Researcher: The surface this antibody Fv covers is mostly strands, with small and hydrophobic residues bordered by charged ones. It belongs to the pilus assembly protein PilZ from Methylobacterium.

Target: MLDRRHTGRRDLFRIGELHLPGTSYPLGCLVLDASETGALIEVGFSDVIPDQFRLTVTADALDRRCEVVRRKKRTLGVTFLA

Starting antibody: VH: EVQLVESGGGLVQPGGSLRLSCAASGFIFRNSITHWVRQAPGKGLEWVASIKVRDGDTSYADSVKGRFTISADTSKNTAYLQMNSLRAEDTAVYYCARSPYLDFLSGLGPDYWGQGTLVTVSS VL: DIQMTQSPSSLSASVGDRVTITCRASQSIDDDLAWYQQKPGKAPKLLIYSASYLKSGVPSRFSGSRSGTDFTLTISSLQPEDFATYYCQQSYSEPLTFGQGTKVEIK

Predicted complex (target, then binder):
Amino acid sequence: MLDRRHTGRRDLFRIGELHLPGTSYPLGCLVLDASETGALIEVGFSDVIPDQFRLTVTADALDRRCEVVRRKKRTLGVTFLA
Amino acid sequence: EVQLVESGGGLVQPGGSLRLSCAASGFIFRNSITHWVRQAPGKGLEWVASIKVRDGDTSYADSVKGRFTISADTSKNTAYLQMNSLRAEDTAVYYCARSPYLDFLSGLGPDYWGQGTLVTVSS
Amino acid sequence: DIQMTQSPSSLSASVGDRVTITCRASQSIDDDLAWYQQKPGKAPKLLIYSASYLKSGVPSRFSGSRSGTDFTLTISSLQPEDFATYYCQQSYSEPLTFGQGTKVEIK
Repeated sequence: MLDRRHTGRRDLFRIGELHLPGTSYPLGCLVLDASETGALIEVGFSDVIPDQFRLTVTADALDRRCEVVRRKKRTLGVTFLA
Repeated sequence: EVQLVESGGGLVQPGGSLRLSCAASGFIFRNSITHWVRQAPGKGLEWVASIKVRDGDTSYADSVKGRFTISADTSKNTAYLQMNSLRAEDTAVYYCARSPYLDFLSGLGPDYWGQGTLVTVSS
Repeated sequence: DIQMTQSPSSLSASVGDRVTITCRASQSIDDDLAWYQQKPGKAPKLLIYSASYLKSGVPSRFSGSRSGTDFTLTISSLQPEDFATYYCQQSYSEPLTFGQGTKVEIK
């Protein structure tokens, strides 16, 4: 059965938090899409996001180290490291 | 750390065959694209073939279509390039390289490379 | 097929010089462009991805920029270890294509 993302599937988003090296509090993000291997997230326009960080999504119990593999405006594609 | 190790290069006569291997470690192989890129002596880089490891979807440069076959074995974390009907112009160092693969993104290019294996096609 | 026209093919420069290498795509490729450094006998090493972002561990003297289909790699102050050949590469569509390379040599 094909996995279809058509009008019958609600666009789901989750609020996530980025935990950056050397900072004490997380940055908010919007998780636009996700899979077992990575995520597509949207960050604040003025946020400076390094290539590696930890992403948490409390609603999904997600807590993964990430590496940025694509950047486009405020949207980051990340792959999970472990 | 991400590692890619090519093997199987050597000297072969025109019309001959050779199989290259690319052993991968340090990342989730199934969630990647493996590329073969070659470089003739003193020349630039030329893309040869790619495979999306998860689903086996392949693509080839026109110069090798019908002669080369890229494949992957997830149980061995290894990609292969079967080269048939070799010609002198196939002489090159062959690199394997990785791109991350995400269902919801396109345009991800090679980020990690092996050290290459030399293929010499000479009579 | 998308052609990547890279210039110059070679250049000579001194340590401390600002070096600029350009690459033009034959059609729009969005930001799906990478820059690689290659030293003799070694594999290419990724410097810049998504046209303008530094790969982790790459010195900040390297930068990339885009204007339409024109892409630029800049080395703000050339160091001895930067003498190498540089390639641009588009990953927007197959076939993946590289520029022909720019050899940066010591003057």

How do they meet?

Modeller: Structures and outcomes here are computed from models of the complex, not measured. Numbering is sequential within each chain, without an antibody scheme. The heavy-chain CDR-H3 loop covers target Asp33 to Leu40, plus Val69 and Arg70. Light-chain residues meet the charged border, including target Asp51, Glu67 and Arg71. Each round is compared with the parent sequence, the best design so far.

Researcher: What does heavy-chain Leu105→Val do?

Modeller: It is predicted to be harmless, but is not kept. Both side chains rest against target Arg70, so valine apparently supplies enough hydrophobic surface.

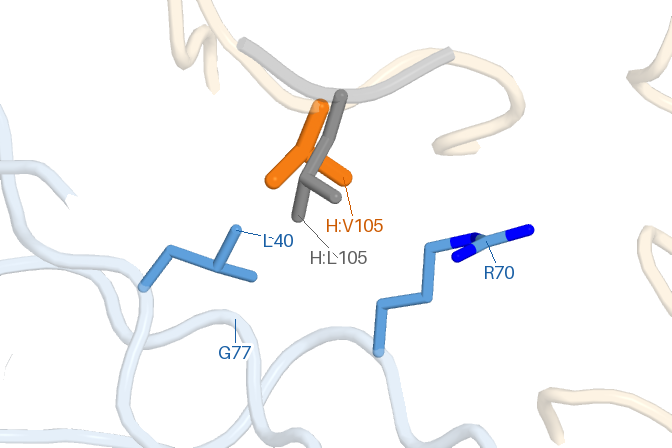
Heavy-chain Leu105→Val, with the old side chain gray, the new one orange, and target Leu40, Arg70 and Gly77 blue. In every panel, a dashed line is a polar contact in that particular model; the text counts only contacts that most of the models share.

Researcher: And heavy-chain Leu102→Val?

Modeller: It scores above the parent sequence and is kept. Valine retains leucine's contacts with target Thr37 and Gly38 and adds Thr79. Heavy-chain Asp103 gains hydrogen bonds to target Ser35 and Thr37, while heavy-chain Leu105 shifts from target Arg70 to Gly77. The shorter side chain may let CDR-H3 settle closer.

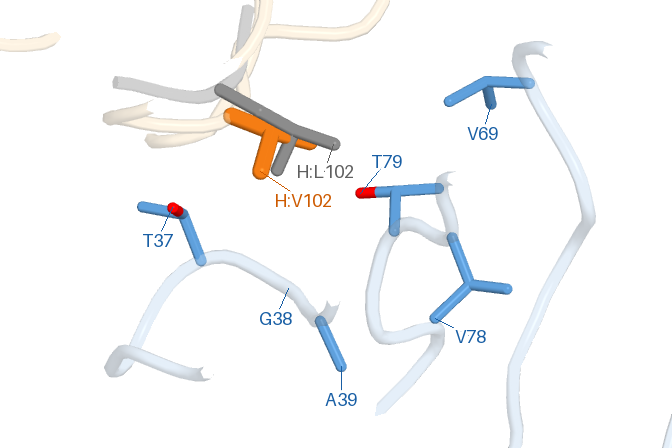
Heavy-chain Leu102→Val beside target Thr37, Gly38 and Thr79.

Researcher: What about heavy-chain Asp103→Met/light-chain Asp30→Glu?

Modeller: The pair is predicted to be harmful and is dropped. Methionine keeps the backbone hydrogen bond to target Thr37 and touches Gly8 and Ser35, but loses aspartate's side-chain bonds to Ser35 and Thr37. In CDR-L1, a salt bridge to target Lys72 fades to a glancing contact. Either loss could be responsible.

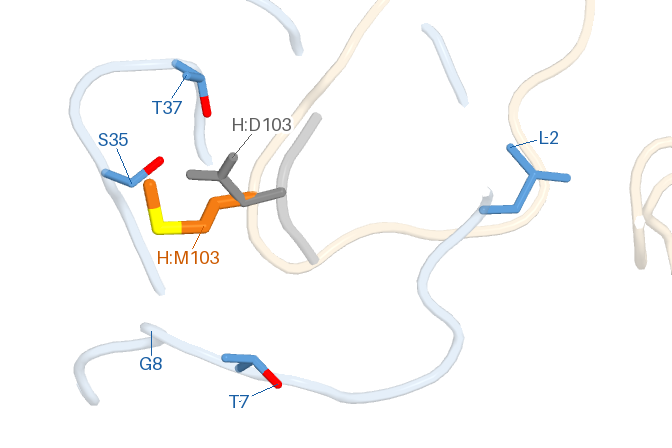
Heavy-chain Asp103→Met near target Gly8, Ser35 and Thr37.

Researcher: How does light-chain Ser52→Thr fare?

Modeller: It scores level with the parent sequence, which stays. Neither residue at this CDR-L2 position makes lasting contact with the target.

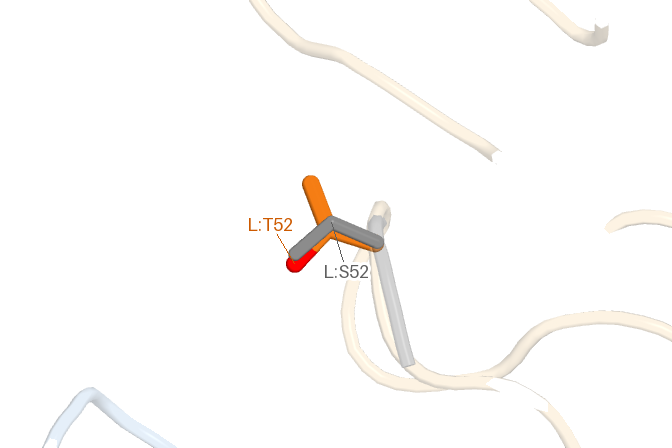
Light-chain Ser52→Thr, with no target residue close enough to draw.

Researcher: Heavy-chain Leu108→Ile?

Modeller: The prediction is neutral, so leucine remains. Both isomers lie against target Val69 and Arg70, suggesting that branching matters little at this CDR-H3 position.

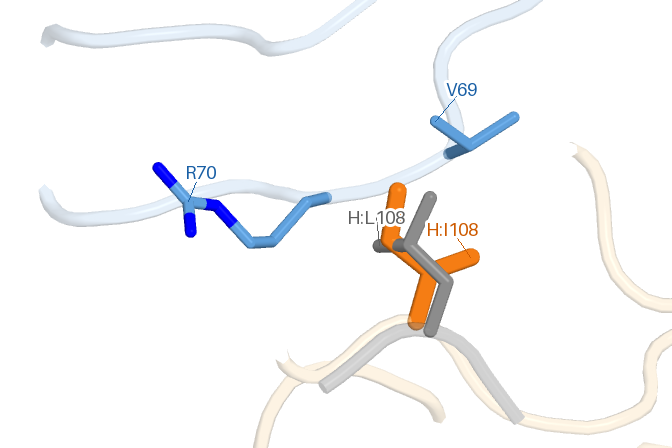
Heavy-chain Leu108→Ile beside target Val69 and Arg70.

Researcher: What happens with heavy-chain Asp57→Glu/Asp111→Asn?

Modeller: Together they are predicted to be helpful, and both carry forward. In CDR-H3, Asp111 sits near the like charge of target Glu67, whereas neutral asparagine hydrogen-bonds to it. Heavy-chain Tyr112 loses its own bond to that glutamate, and light-chain Asp30 its salt bridge to target Lys72. Position 57 in CDR-H2 makes no stable contact either way, so relief of repulsion is the likelier explanation, though neither substitution is tested alone.

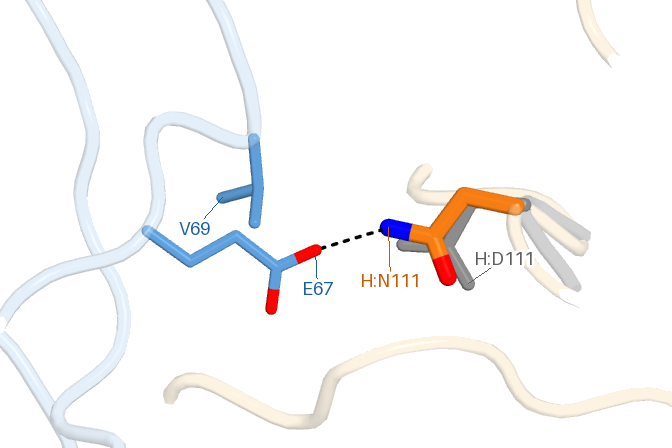
Heavy-chain Asp111→Asn with target Glu67 and Val69.

Researcher: And heavy-chain Tyr112→Lys?

Modeller: It scores about the same and is not adopted. Tyrosine, at the end of CDR-H3, only grazes target Gln52 and Glu67. Lysine finds no steady partner despite the nearby negative charge.

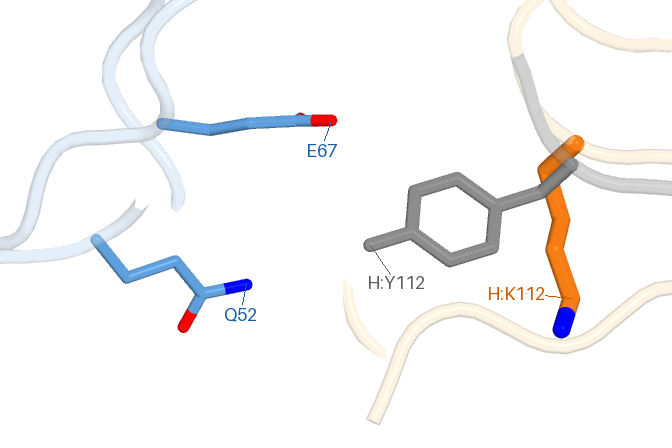
Heavy-chain Tyr112→Lys near target Gln52 and Glu67.

Researcher: What of light-chain Tyr53→Trp?

Modeller: It is predicted to be harmless, leaving the parent sequence unchanged. Either CDR-L2 ring leans on target Arg71. Tryptophan gives up tyrosine's hydrogen bond to the target Lys73 backbone, while light-chain Asp30 regains its salt bridge to target Lys72, perhaps compensating.

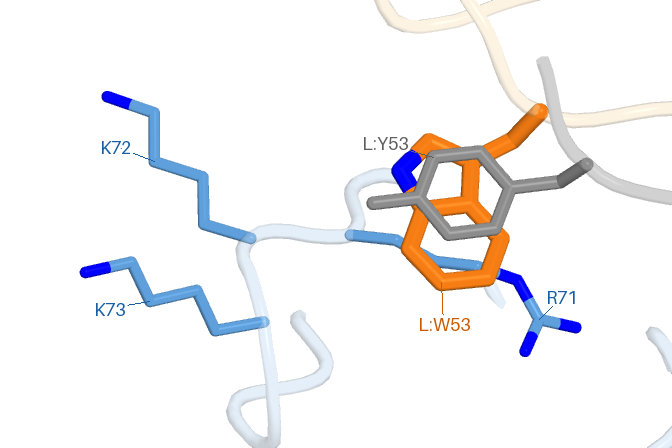
Light-chain Tyr53→Trp beside target Arg71, Lys72 and Lys73.

Researcher: How does light-chain Ser52→Thr do in this parent sequence?

Modeller: It again scores level, and serine stays. The position still has no consistent partner on the target.

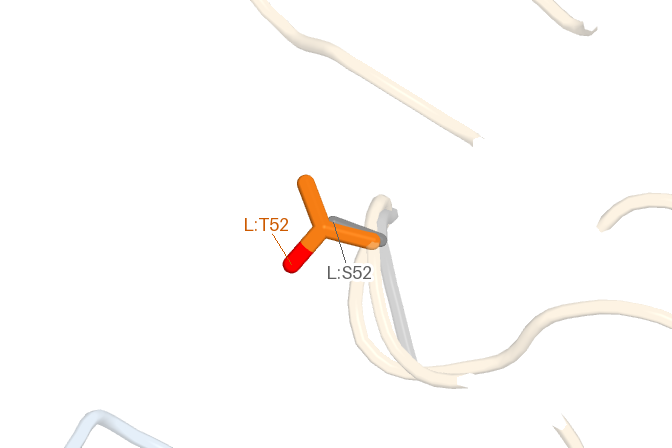
Light-chain Ser52→Thr, with no target residue in drawing range.

Researcher: Heavy-chain Pro100→Ala?

Modeller: This scores above the parent sequence and replaces it. Alanine touches target Val69 and Thr79 just as proline does, and heavy-chain Val102 renews its contact with target Thr37. Removing proline's ring may let CDR-H3 relax, but the contacts alone explain little.

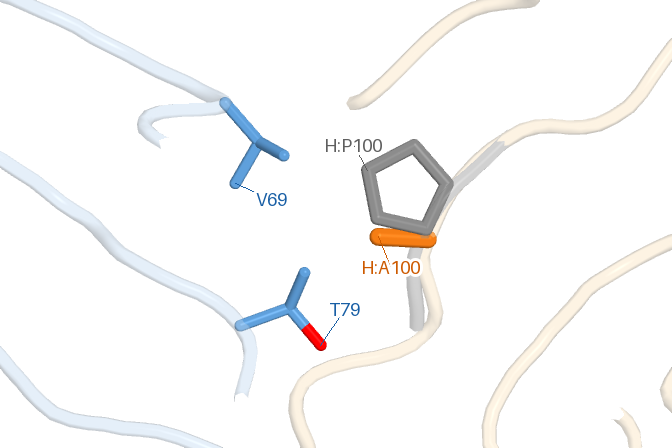
Heavy-chain Pro100→Ala near target Val69 and Thr79, with the old binder laid onto the new pose.

Researcher: What about heavy-chain Asn31→Gly/light-chain Glu94→Trp?

Modeller: The pair scores far below the parent sequence and is discarded. Asparagine in CDR-H1 rests against target Thr37, whereas glycine merely brushes Thr37 and Thr79. Despite new contacts elsewhere, heavy-chain Val102 loses target Thr37, and heavy-chain Asp103 loses hydrogen bonds to target Ser35 and Thr37. Asparagine may brace this patch. Position 94 in CDR-L3 has no stable target contact in either form, but an indirect effect cannot be excluded.

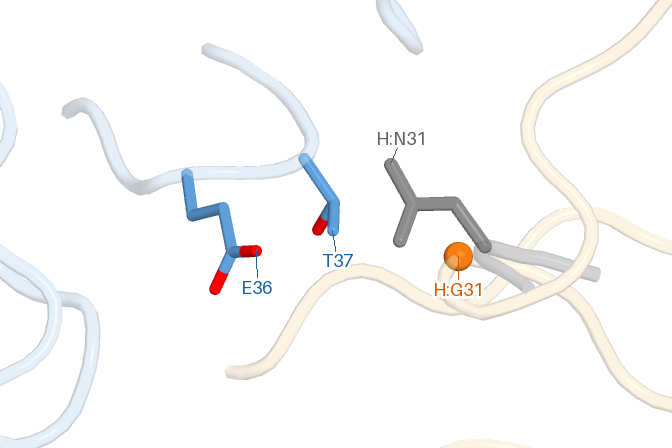
Heavy-chain Asn31→Gly beside target Glu36 and Thr37.

Researcher: And heavy-chain Leu105→Ala?

Modeller: It is predicted to be very harmful, so leucine stays. Alanine loses the contact with target Gly77. Heavy-chain Val102 also loses target Gly38, and heavy-chain Phe104 loses target Ser35, although light-chain Asp32 gains a salt bridge to target Arg70. Since valine is tolerated in the starting design, the position probably needs some hydrophobic bulk to seat the loop.

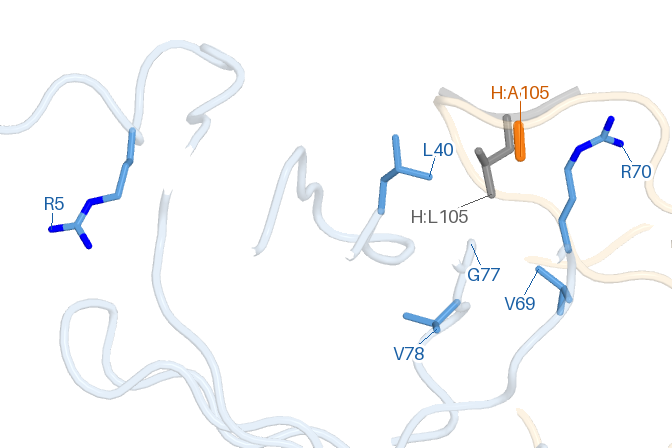
Heavy-chain Leu105→Ala near target Leu40, Arg70 and Gly77.

Researcher: What does heavy-chain Leu108→Val do?

Modeller: It makes no appreciable predicted difference and is not kept. Valine holds target Val69 but loses Arg70, while light-chain Asp30 regains its bridge to target Lys72. Leucine's extra reach seems dispensable.

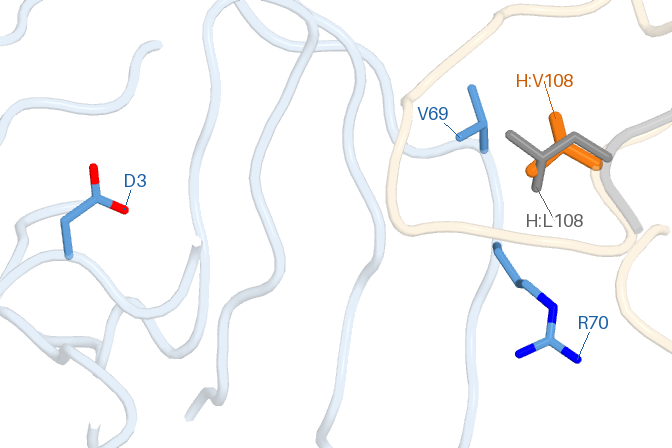
Heavy-chain Leu108→Val with target Val69 and Arg70.

Researcher: Heavy-chain Gly26→Trp/Phe104→Trp?

Modeller: This scores below the parent sequence and is set aside. Tryptophan at 104 covers the same target residues as phenylalanine, Asp33 to Ser35 and Gly38 to Leu40. Position 26 in CDR-H1 trades a faint touch on target Leu81 for one on Arg65. Target Thr37 gains packing from heavy-chain Asp103 but loses heavy-chain Val102, and light-chain Ser50 loses its hydrogen bond to the target Arg71 backbone. Added bulk at either position may shift the fit.

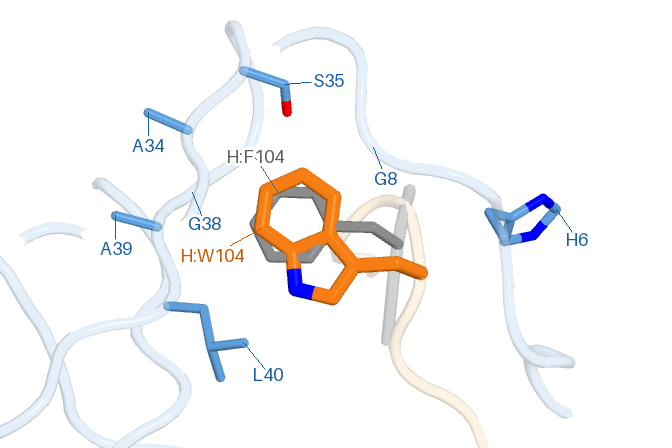
Heavy-chain Phe104→Trp near target Ala34, Ser35, Gly38, Ala39 and Leu40.

Researcher: How does light-chain Tyr53→Trp fare in the current parent sequence?

Modeller: The two score alike, and tyrosine remains. Tryptophan keeps the contact with target Arg71 and replaces the hydrogen bond to Lys73 with packing, apparently an even trade.

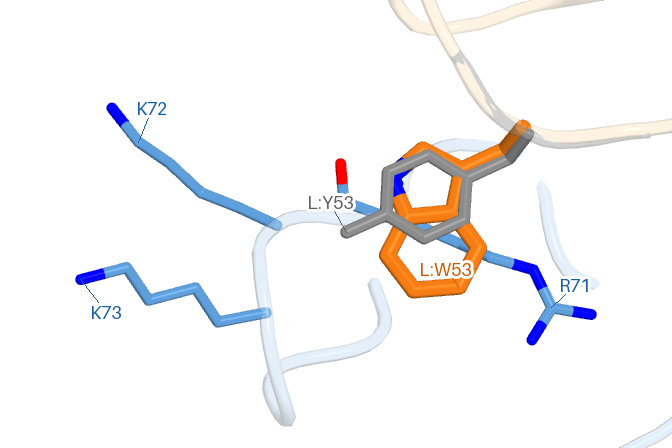
Light-chain Tyr53→Trp with target Arg71, Lys72 and Lys73.

Researcher: And heavy-chain Phe27→Ile?

Modeller: It is predicted to be harmless but is not adopted. This CDR-H1 position loses a marginal contact with target Leu81, while heavy-chain Ile28 gains target Phe80. Target Glu67 exchanges a salt bridge with heavy-chain Arg98 for a hydrogen bond and packing with heavy-chain Tyr112, so the changes may cancel.

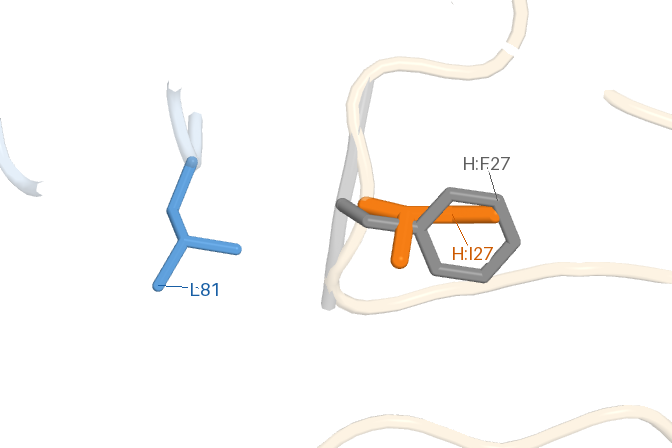
Heavy-chain Phe27→Ile near target Leu81.

Researcher: Which design is best overall?

Modeller: The one carrying heavy-chain Asp57→Glu/Pro100→Ala/Leu102→Val/Asp111→Asn. It scores far above the start, with a confidently predicted interface.

Its sequence: VH: EVQLVESGGGLVQPGGSLRLSCAASGFIFRNSITHWVRQAPGKGLEWVASIKVRDGETSYADSVKGRFTISADTSKNTAYLQMNSLRAEDTAVYYCARSAYVDFLSGLGPNYWGQGTLVTVSS VL: DIQMTQSPSSLSASVGDRVTITCRASQSIDDDLAWYQQKPGKAPKLLIYSASYLKSGVPSRFSGSRSGTDFTLTISSLQPEDFATYYCQQSYSEPLTFGQGTKVEIK

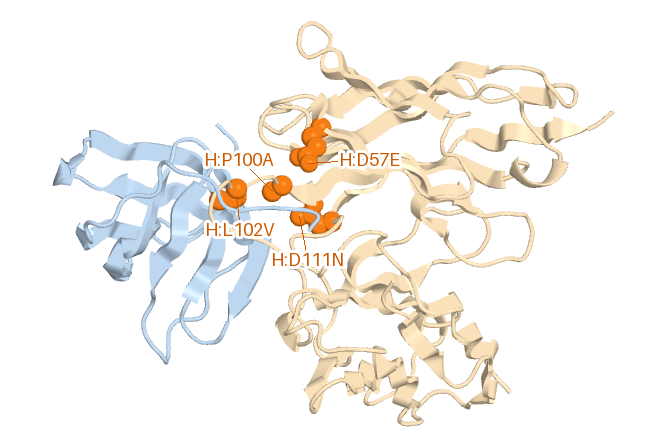
The whole final complex, with the target pale blue, the binder pale orange and side chains differing from the start as orange spheres.

Researcher: So what does this target want from a binder?

Modeller: The predictions favor compact side chains where CDR-H3 meets target Thr37, Gly38, Val69 and Thr79, namely heavy-chain Ala100 and Val102. They favor more hydrophobic bulk nearby, with heavy-chain Phe104 over target Asp33 to Leu40 and heavy-chain Leu105 against target Gly77. Heavy-chain position 108 accepts leucine, isoleucine or valine.

For polar contacts, they favor heavy-chain Asn31 and Asp103 around target Ser35 and Thr37, and a neutral hydrogen-bonding residue at heavy-chain 111 facing target Glu67. Light-chain Tyr49, Ser50, Lys55 and Ser56 hold the charged border, alongside tyrosine or tryptophan at 53.

The clearest thing to avoid is shrinking heavy-chain 105 to alanine. Paired substitutions also argue, less certainly, against a negative charge beside target Glu67, stripping the partners of target Ser35 and Thr37, or placing tryptophans at both heavy-chain 26 and 104.